The target is a rhodanese domain-containing protein from Bdellovibrionales, and the sequence shown may be one domain of it. Rhodanese domains are best known for sulfur-transfer chemistry.

Target sequence: MILTVGLFQLESLALASAPHQFFDLRLQPMALPSARVQACLDRAQVVDSHFLMQHLENFKIGVYEPIILVCEDGRLSNSAALDLANKGYEQVYVVEGGTDGLLREADDFSSSGNIM

The site combines loops and helix faces. One loop stretch runs from R26 to A31 and another from A44 to F51, while Q38, L41, D42, Q54, H55, N58, F59 and L76 lie in helices. The surface is mixed: F51, F59 and L27 offer greasy contacts, D42 and D48 carry negative charge, and the histidines and backbone groups offer hydrogen bonds.

The binder is an antibody Fv. H: marks its heavy chain and L: its light chain; residues without a prefix belong to the target. Numbering is sequential along each chain.

Starting binder, heavy then light chain: VH: DVQLQESGPSLVKPSQTLSLTCSVTGDLRRVRELSWIRKFPGNRLEYMGYVFYDGSTNYNPSLKSRISITRDTSKNQYYLDLNSVTTEDTATYYCANLSLSYWGQGTLVTVSA VL: DIVLTQSPATLSVTPGNSVSLSCRASQSIDNDLHWYQQKSHESPRLLIKYADMRLSGIPSRFSGSGSGTDFTLSINSVETEDFGMYFCQQYDPDSFTFGGGTKLEIK

In silico complex, binder last:
């Protein structure tokens, strides 16, 4: 089962110091135009999806560890998540809509909710 | 931003070892693994090999007896050694990240007596 | 080993016209085919990954298609800045290869 996470969940995980693996699978992992979203992505490890399984094996990341995947728009991370699920990983999450989605969420917060 | 820069001699004599350095600066999180690629006269590209973040290597079988790719993570530098060169090793040498999305400028190495 | 065969070797085009560049794999590689541009005196630049995923900053006149063994890079309305070499590439942890390239030149 592939579950999704958004900006609030990513920030909540950081605040709680909850153990998880966070991988940035973007084709071009460039700096993002939102400091809030960039701070979330700064906690991710940049890994090419071709080598994600090798990374998991080399770092001995077990099938029960929570794994969060992000890419630009969600397509590549969803494909990678399905591959991991087929290999027995049980807690795989995808950032819904990728970094594009996170930027939209951050804009919504800035425009609708951050006026004090 | 990340920048890759090749350096080393531009002229090497046959039978010597070609030694190049790739220096990585900027956002080092973008480059955890390092590849070497070369371009021959006539525009043919050849993937030479890579060093993975744990120090393990993967080499093109055609080069396996002559190639060594190593790294110094404290200096953010990666090294290519190609032993026993011939004039057929004349090429422009590039370093790049594993996904080949960030490339250095390339350095021309001529092997000539 | 997987062999990538690019055709034609040279393609002459008048700016404003459209072209298609072919890359054929010796065995199925699904969508694991990537396209690079290299202009004179420059490093290769990644244009498209996974057959059809255009990278940010690449003009929309570039598009990729295909799967399995037959892949195409299309350039609609070629501009003068597009002339140069084009390479296809595949990577599987066991086999990394480039095609021989197609030179796109002014007619």
């Amino acid at each position: 089962m592939i579950l999704t996470v958004g900006l609030f969940q990513l920030e909540s995980l950081a605040l709680a110091s909850a153990p998880h693996q966070f991988f940035d699978l973007r084709l071009q992992p460039m700096a993002l135009p939102s400091a809030r979203v960039q701070a979330c992505l700064d906690r991710a490890q940049v890994v090419d999806s071709h080598f994600l399984m090798q990374h998991l094996e080399n770092f001995k990341i077990g099938v029960y560890e929570p794994i969060i995947l992000v890419c630009e728009d969600g397509r590549l991370s969803n494909s990678a998540a399905l591959d991991l699920a087929n290999k027995g990983y049980e807690q795989v999450y995808v950032v819904e809509g990728g970094t594009d989605g996170l930027l939209r969420e951050a804009d919504d917060f800035s425009s609708s909710g951050n006026i004090m | 931003d990340v920048q890759l820069q090749e350096s080393g001699p531009s002229l090497v004599k046959p039978s010597q070892t070609l030694s190049l350095t790739c220096s990585v600066t900027g956002d080092l999180r973008r480059v955890r693994e390092l590849s070497w690629i070369r371009k021959f006269p006539g525009n043919r590209l050849e993937y030479m090999g890579y060093v993975f973040y744990d120090g393990s290597t993967n080499y093109n079988p055609s080069l396996k007896s002559r190639i060594s790719i190593t790294r110094d993570t404290s200096k953010n530098q990666y090294y290519l050694d190609l032993n026993s060169v011939t004039t057929e090793d004349t090429a422009t040498y590039y370093c790049a990240n594993l996904s080949l999305s960030y490339w250095g400028q390339g350095t021309l190495v001529t092997v000539s007596a | 080993d997987i062999v990538l065969t690019q055709s034609p070797a040279t393609l002459s085009v008048t700016p404003g016209n459209s072209v298609s560049l072919s890359c054929r794999a010796s065995q199925s590689i699904d969508n694991d085919l990537h396209w690079y541009q290299q202009k004179s005196h420059e490093s290769p630049r990644l244009l498209i990954k996974y057959a059809d995923m255009r990278l940010s900053g690449i003009p929309s006149r570039f598009s990729g298609s295909g799967s399995g063994t037959d892949f195409t890079l299309s350039i609609n309305s070629v501009e003068t800045e597009d002339f140069g070499m084009y390479f296809c590439q595949q990577y599987d942890p066991d086999s990394f290869t480039f095609g021989g390239g197609t030179k796109l030149e002014i007619k």

This is the first parent sequence, the one each design is compared with until a better one replaces it. Every structure and outcome here comes from computation, and none has been measured.

In CDR-L3, L:Y91 lies against H50 and F51. Is binding to the target preserved in the L:Y91R variant?

Prediction: Yes, essentially preserved. The arginine loses the contact with F51 but stays against H50, and its own backbone adds a hydrogen bond there. That bond may offset the lost aromatic contact. The parent sequence stays as it was.

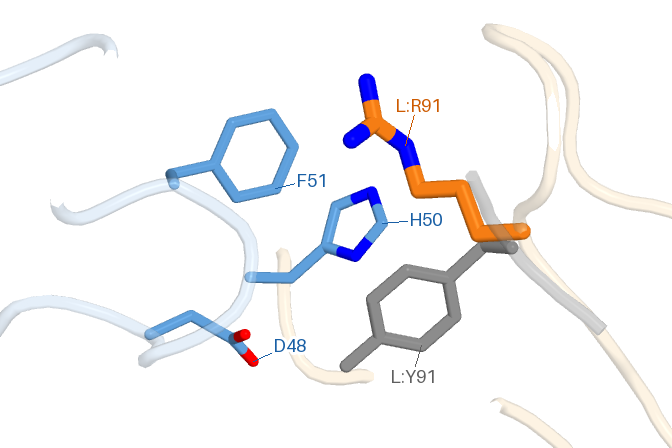
Close-up of L:Y91R, with the old side chain gray, the new one orange and target residues D48, H50 and F51 blue. Each close-up shows one of several predicted models, with close polar atoms joined by dashes; only those that persist from model to model count as bonds in the text.

The next design changes two CDR-H1 residues and one in CDR-L2. Do H:R29F, H:R32Q and L:M53Y together make this binder a better binder?

Prediction: No, a worse one. H:R29 forms a salt bridge with D42, and the phenylalanine makes no lasting contact. H:R32 has only a marginal contact with Q45, which glutamine loses. L:Y53 keeps L27 but trades R75 for E72, and the unchanged H:R30 comes away from P29. The missing charge pair is a likely contributor, since phenylalanine is uncharged, but the three changes are not separated. None is kept.

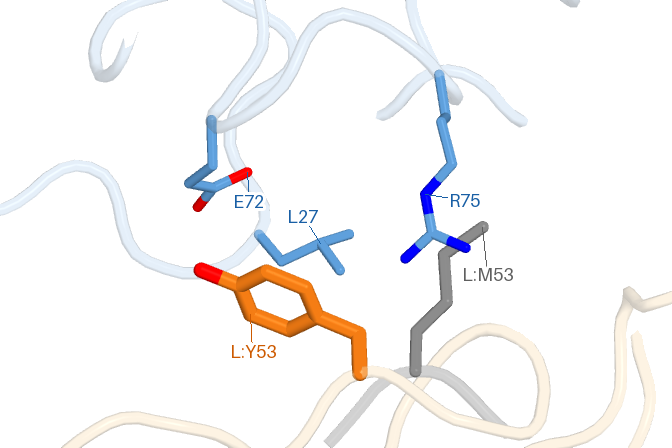
Close-up of L:M53Y, with target residues L27, E72 and R75.

H:L98 in CDR-H3 touches F51, while L:M53 in CDR-L2 touches L27 and R75. What does H:L98F with L:M53F do to the strength of the complex?

Prediction: Weakens it. The modelled complex is too uncertain for the new contacts to be read, so there is no structural explanation, and the blame cannot be divided between the two larger, aromatic side chains. The parent sequence is unchanged.

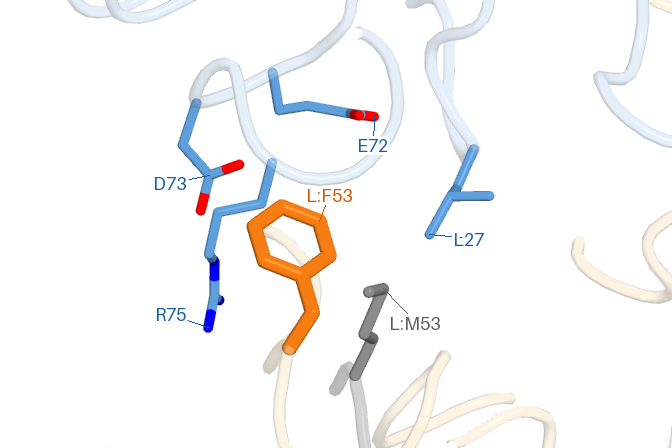
Close-up of L:M53F, with target residues L27, E72, D73 and R75.

Two CDR-H1 changes come next. H:R30 sits on P29, close to the like-charged R26, and H:E33 makes no lasting contact. Is binding to the target preserved in the H:R30Y, H:E33D variant?

Prediction: Preserved and improved. H:Y30 rests on P29, M30 and V46, and its side chain hydrogen-bonds to the backbone of A31, in place of the arginine's bond to the backbone of P29. H:D33 still touches nothing. Removing a positive charge near R26 while adding an aromatic ring plausibly helps, though the pair was modelled together. Both changes are carried forward in the new parent sequence.

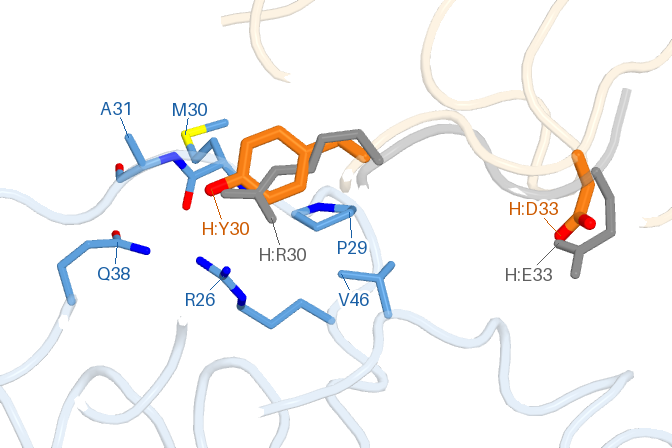
Close-up of H:R30Y and H:E33D, with target residues R26, P29, M30, A31, Q38 and V46.

H:Y50, in CDR-H2, lies against F51. Does H:Y50W make this binder a better binder?

Prediction: No, it's no different. Tryptophan keeps the contact with F51, while H:R32 elsewhere loses its packing on Q45. One aromatic side chain probably stands in for another here. The tyrosine stays.

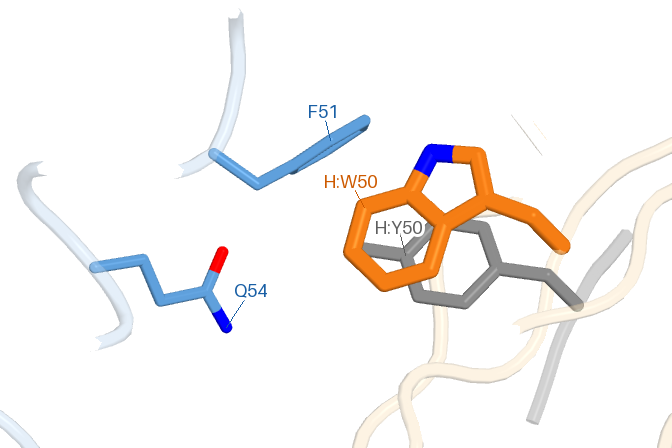
Close-up of H:Y50W, with target residues F51 and Q54.

This design changes H:R32 in CDR-H1, H:Y50 in CDR-H2 and L:Y50 in CDR-L2. What do H:R32L, H:Y50K and L:Y50F do to the strength of the complex?

Prediction: Weaken it. H:L32 loses the arginine's hydrogen bond to the backbone of V46 and most of its contact with Q45. H:K50 still reaches F51. L:F50 keeps L27 and L76 but gives up H50 and the hydrogen bonds to S49 and H50, and H:Y53 loses its bond to H55. Fewer polar contacts may account for the drop, but no single change can be blamed. The parent sequence holds.

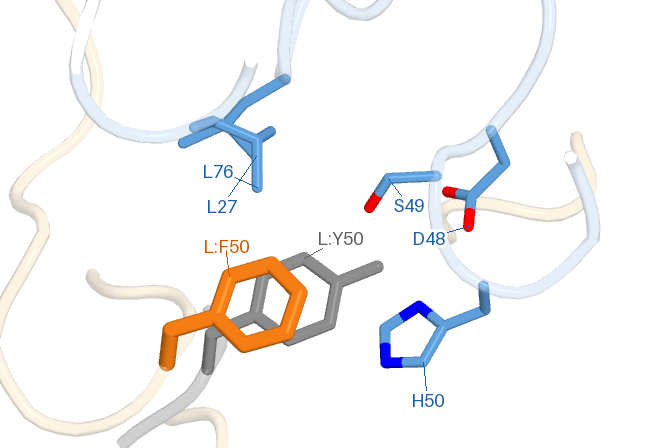
Close-up of L:Y50F, with target residues L27, D48, S49, H50 and L76.

H:R32 in CDR-H1 touches Q45 and hydrogen-bonds to the backbone of V46, while H:S56 in CDR-H2 only grazes Q54. Is binding to the target preserved in the H:R32P, H:S56Y variant?

Prediction: Yes, essentially preserved. H:P32 gives up the hydrogen bond but sits against V46, and H:Y56 has no more than the serine's slight contact. H:Y30 also gains A31. The nonpolar contact with V46 may make up for the lost polar ones. Neither change is carried forward.

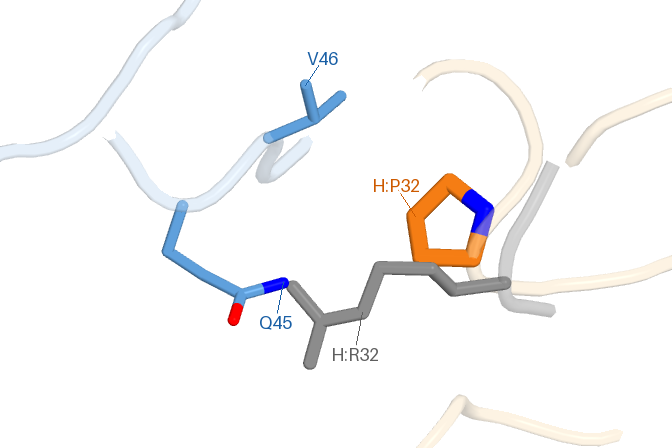
Close-up of H:R32P, with target residues Q45 and V46.

H:S101, in CDR-H3, sits against Q28. Does H:S101V make this binder a better binder?

Prediction: Yes, it does. As the only change, it earns the credit, yet the contacts explain little: valine touches the same Q28, H:D54 gains F59, and H:R32 loses Q45. The larger nonpolar side chain may simply fill this spot better. H:V101 joins the parent sequence.

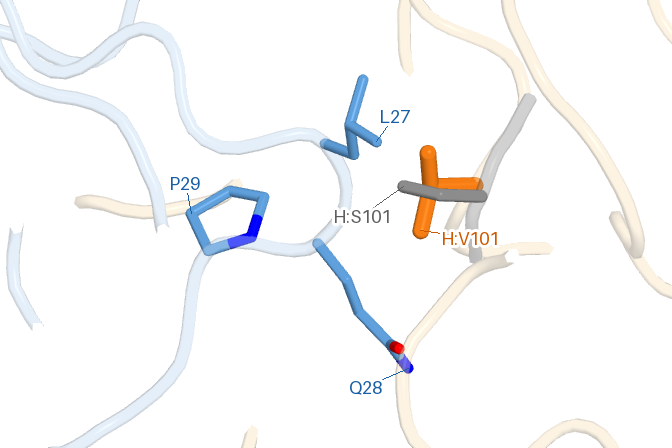
Close-up of H:S101V, with target residues L27, Q28 and P29.

Two changes in CDR-H2 are paired with one in CDR-L2. What do H:Y50S, H:S56A and L:L55F do to the strength of the complex?

Prediction: Weaken it greatly. H:S50 no longer reaches F51, and the neighbouring H:Y53 loses both H55 and F59. H:A56 has only a faint contact with N58, and L:F55 keeps leucine's contacts with L27 and Q28. The small serine probably leaves F51 poorly covered, although the changes were not tested apart. The parent sequence stays.

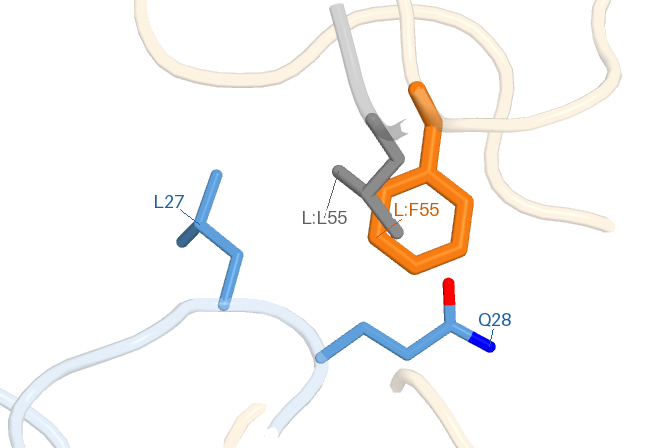
Close-up of L:L55F, with target residues L27 and Q28.

H:S99 in CDR-H3 touches D48, and L:D52 in CDR-L2 forms a salt bridge with R75. Is binding to the target preserved in the H:S99Y, L:D52Q variant?

Prediction: No, it's sharply reduced. H:Y99 actually gains contacts, reaching V47, D48 and F51 and hydrogen-bonding to the backbone of D48. Against that, L:Q52 loses the salt bridge, H:F52 leaves F51, H:D54 loses its bond to N58, and L:M53 leaves R75. The bulky tyrosine may disturb its neighbours, but the lost charge pair is an equally open explanation. Neither change is kept.

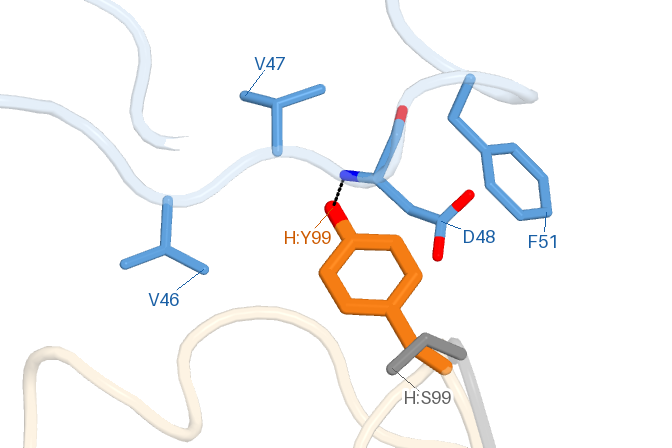
Close-up of H:S99Y, with target residues V46, V47, D48 and F51.

Two CDR-H3 changes are joined by one in CDR-L2. Do H:L98Y, H:S99M and L:S56N together make this binder a better binder?

Prediction: No, a far worse one. The changed residues keep their old partners: H:Y98 on F51, H:M99 on D48, and L:N56 lightly on Q28. The losses are elsewhere, where H:Y30 drops its bond to the backbone of A31, H:D54 leaves F59 and L:F96 leaves F51. Larger side chains in CDR-H3 may crowd the interface, but these contacts do not settle it. The parent sequence stands.

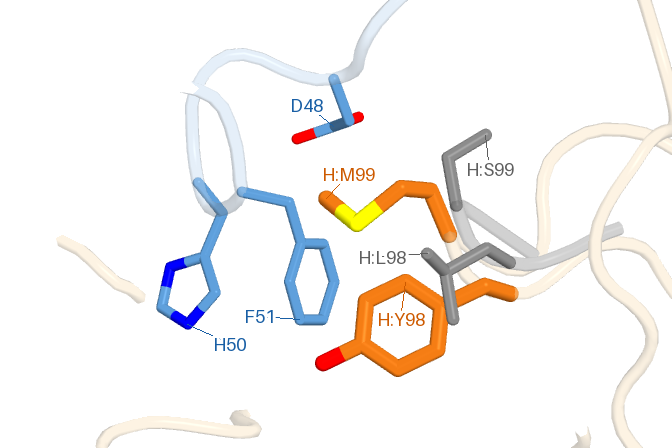
Close-up of H:L98Y and H:S99M, with target residues D48, H50 and F51.

H:D33 in CDR-H1 makes no lasting contact, H:Y53 in CDR-H2 meets H55 and F59, and L:F96 in CDR-L3 touches F51. What do H:D33S, H:Y53E and L:F96I do to the strength of the complex?

Prediction: Nothing notable. H:S33 is as idle as the aspartate. H:E53 keeps the hydrogen bond to H55 and the contact with F59, though it no longer packs against H55. L:I96 loses F51. Glutamate's ability to hydrogen-bond probably helps preserve the H55 contact. The parent sequence remains.

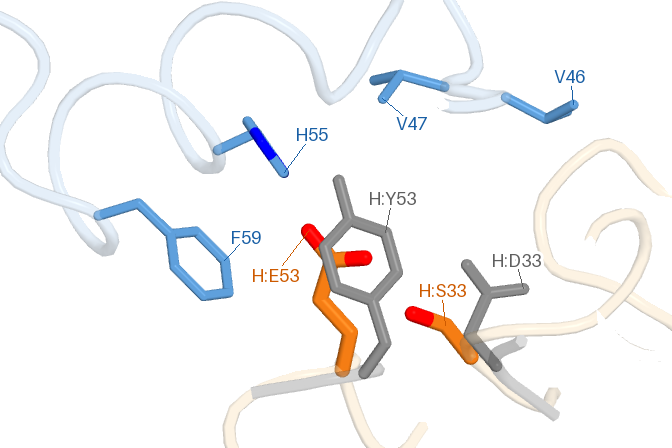
Close-up of H:Y53E and H:D33S, with target residues V46, V47, H55 and F59.

Both changes in this design are in CDR-H2: H:Y50 lies on F51, and H:D54 hydrogen-bonds to N58 and touches F59. Is binding to the target preserved in the H:Y50D, H:D54T variant?

Prediction: No, it's reduced. Neither new side chain holds a lasting contact, and H:Y53 also loses its packing against H55. A small, charged aspartate is a poor substitute for an aromatic ring facing F51, which may explain part of the loss. The share due to H:D54T is unknown. Both changes are dropped.

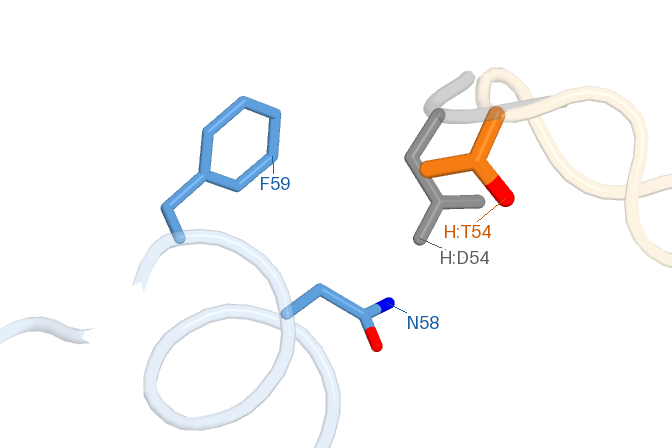
Close-up of H:D54T, with target residues N58 and F59.

One change falls in each of CDR-H1, CDR-H2 and CDR-L2. Do H:R29M, H:Y50I and L:M53W make this binder a better binder?

Prediction: No, a far worse one. H:M29 has only slight contacts around D42 in place of the salt bridge, and H:I50 loses F51. L:W53 keeps L27 and exchanges R75 for Q28 and E72. H:Y53 also lets go of H55. Uncharged methionine cannot replace arginine's charge pairing, a plausible part of the loss, but the three effects remain tangled. The parent sequence is kept.

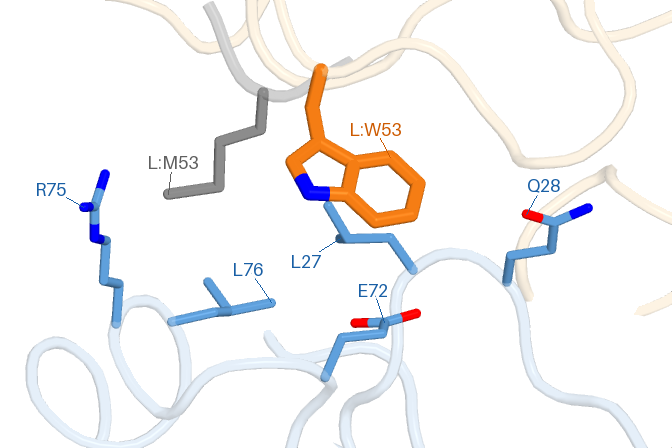
Close-up of L:M53W, with target residues L27, Q28, E72, R75 and L76.

Here H:Y30 in CDR-H1, H:V101 in CDR-H3 and L:Y50 in CDR-L2 all change. What do H:Y30W, H:V101F and L:Y50S do to the strength of the complex?

Prediction: Weaken it greatly. In the parent sequence, H:Y30 covers P29, M30 and V46 and bonds to the backbone of A31, H:V101 touches Q28, and L:Y50 meets L27 and L76 and bonds to S49. The variant's modelled complex is too unsure to show what replaces them, so the cause stays open. Nothing is carried forward.

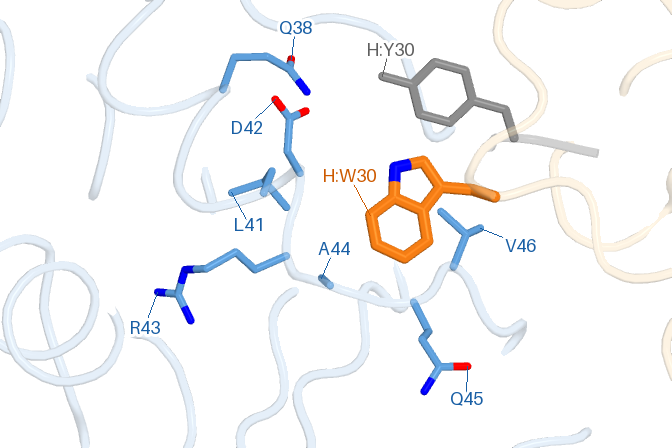
Close-up of H:Y30W, with the variant laid onto the earlier design's pose and target residues Q38, L41, D42, R43, A44, Q45 and V46.

L:L55, in CDR-L2, sits against L27 and Q28. Is binding to the target preserved in the L:L55E variant?

Prediction: No, it's greatly reduced. This lone change takes the full blame. Glutamate loses L27 and only grazes Q28; H:Y30 and H:D54 also lose contacts, despite a new salt bridge between L:K49 and E72. A charged side chain is probably a poor match for greasy L27. Leucine stays.

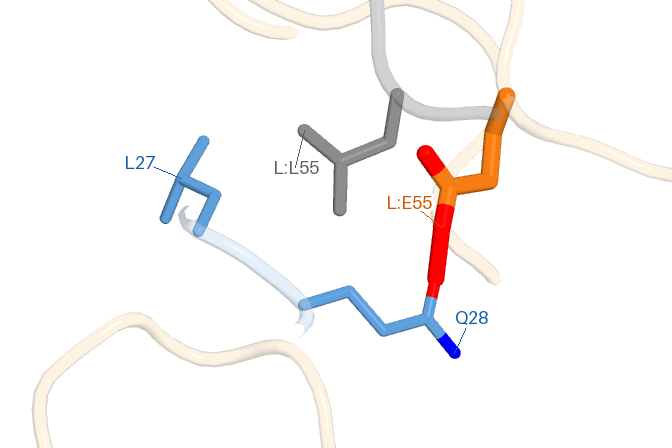
Close-up of L:L55E, with target residues L27 and Q28.

One CDR-H3 change joins two in CDR-L2. Do H:Y102F, L:D52P and L:L55G make this binder a better binder?

Prediction: No, a far worse one. H:F102 rests on P29 but loses tyrosine's hydrogen bond to the P29 backbone. L:P52 loses the salt bridge with R75, and L:G55 barely meets Q28. The binder also shifts on the target, with H:Y53, H:D54 and L:M53 losing contacts. Glycine's lack of a side chain probably contributes, though the changes are not separated. The parent sequence holds.

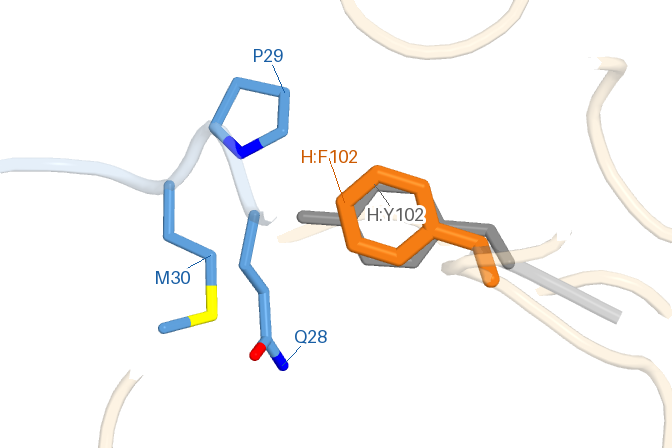
Close-up of H:Y102F, with target residues Q28, P29 and M30.

H:R29 and H:R32 in CDR-H1 change along with H:S56 in CDR-H2. What do H:R29K, H:R32P and H:S56Y do to the strength of the complex?

Prediction: Strengthen it. H:K29 keeps the salt bridge with D42 and adds a hydrogen bond to the backbone of L41. H:P32 trades polar contacts with Q45 and V46 for packing on V46, and H:Y56 now sits against Q54. H:Y30 gains A31 and Q38, and H:F52 gains V47. Keeping the positive charge beside D42 probably matters. H:R32P and H:S56Y made little difference together earlier, which points towards H:R29K, but that test used a parent sequence without H:V101. All three changes are carried forward.

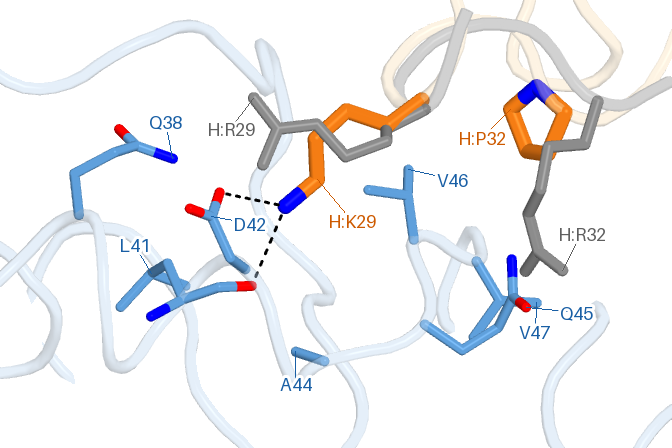
Close-up of H:R29K and H:R32P, with target residues Q38, L41, D42, A44, Q45, V46 and V47.

This last parent sequence is the best overall, and is predicted to be far better than the starting binder. It carries H:R29K, H:R30Y, H:R32P, H:E33D, H:S56Y and H:S101V.

Final binder, heavy then light chain: VH: DVQLQESGPSLVKPSQTLSLTCSVTGDLKYVPDLSWIRKFPGNRLEYMGYVFYDGYTNYNPSLKSRISITRDTSKNQYYLDLNSVTTEDTATYYCANLSLVYWGQGTLVTVSA VL: DIVLTQSPATLSVTPGNSVSLSCRASQSIDNDLHWYQQKSHESPRLLIKYADMRLSGIPSRFSGSGSGTDFTLSINSVETEDFGMYFCQQYDPDSFTFGGGTKLEIK

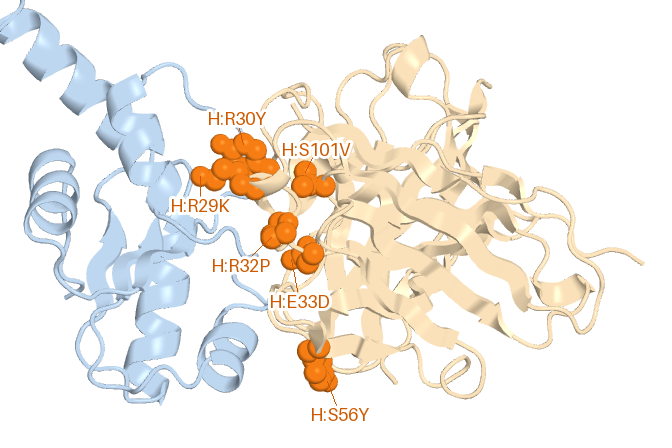
The whole final complex, with the target pale blue, the binder pale orange and the side chains that differ from the start shown as orange spheres.

What does this target want from a binder? In CDR-H1, the predictions favor a positive charge at H:29 to pair with D42; both uncharged replacements came in weaker designs, though always with other changes. They favor tyrosine at H:30, against P29, M30, A31 and V46, and tolerate proline at H:32.

In CDR-H2, an aromatic residue at H:50 suits F51. Tryptophan matches tyrosine there, while lysine, serine, aspartate and isoleucine all appear in weaker combinations. H:Y53 and H:D54 cover H55, N58 and F59; glutamate is tolerated at H:53 in one combination, and threonine at H:54 was seen only in a weaker one.

In CDR-H3, valine at H:101 is favored over serine. Keeping H:L98, H:S99 and H:Y102 looks prudent, since every design that altered them fared worse, though never through one change alone.

On the light chain, the clearest advice is to keep L:L55 on L27 and avoid a negative charge there. L:Y50, L:D52 and L:M53 are also best left alone, with less certainty because their changes always came in groups. L:Y91 tolerates arginine, and L:F96 tolerates isoleucine within a group. L:K49, which pairs with D48, was never varied, so its importance remains untested.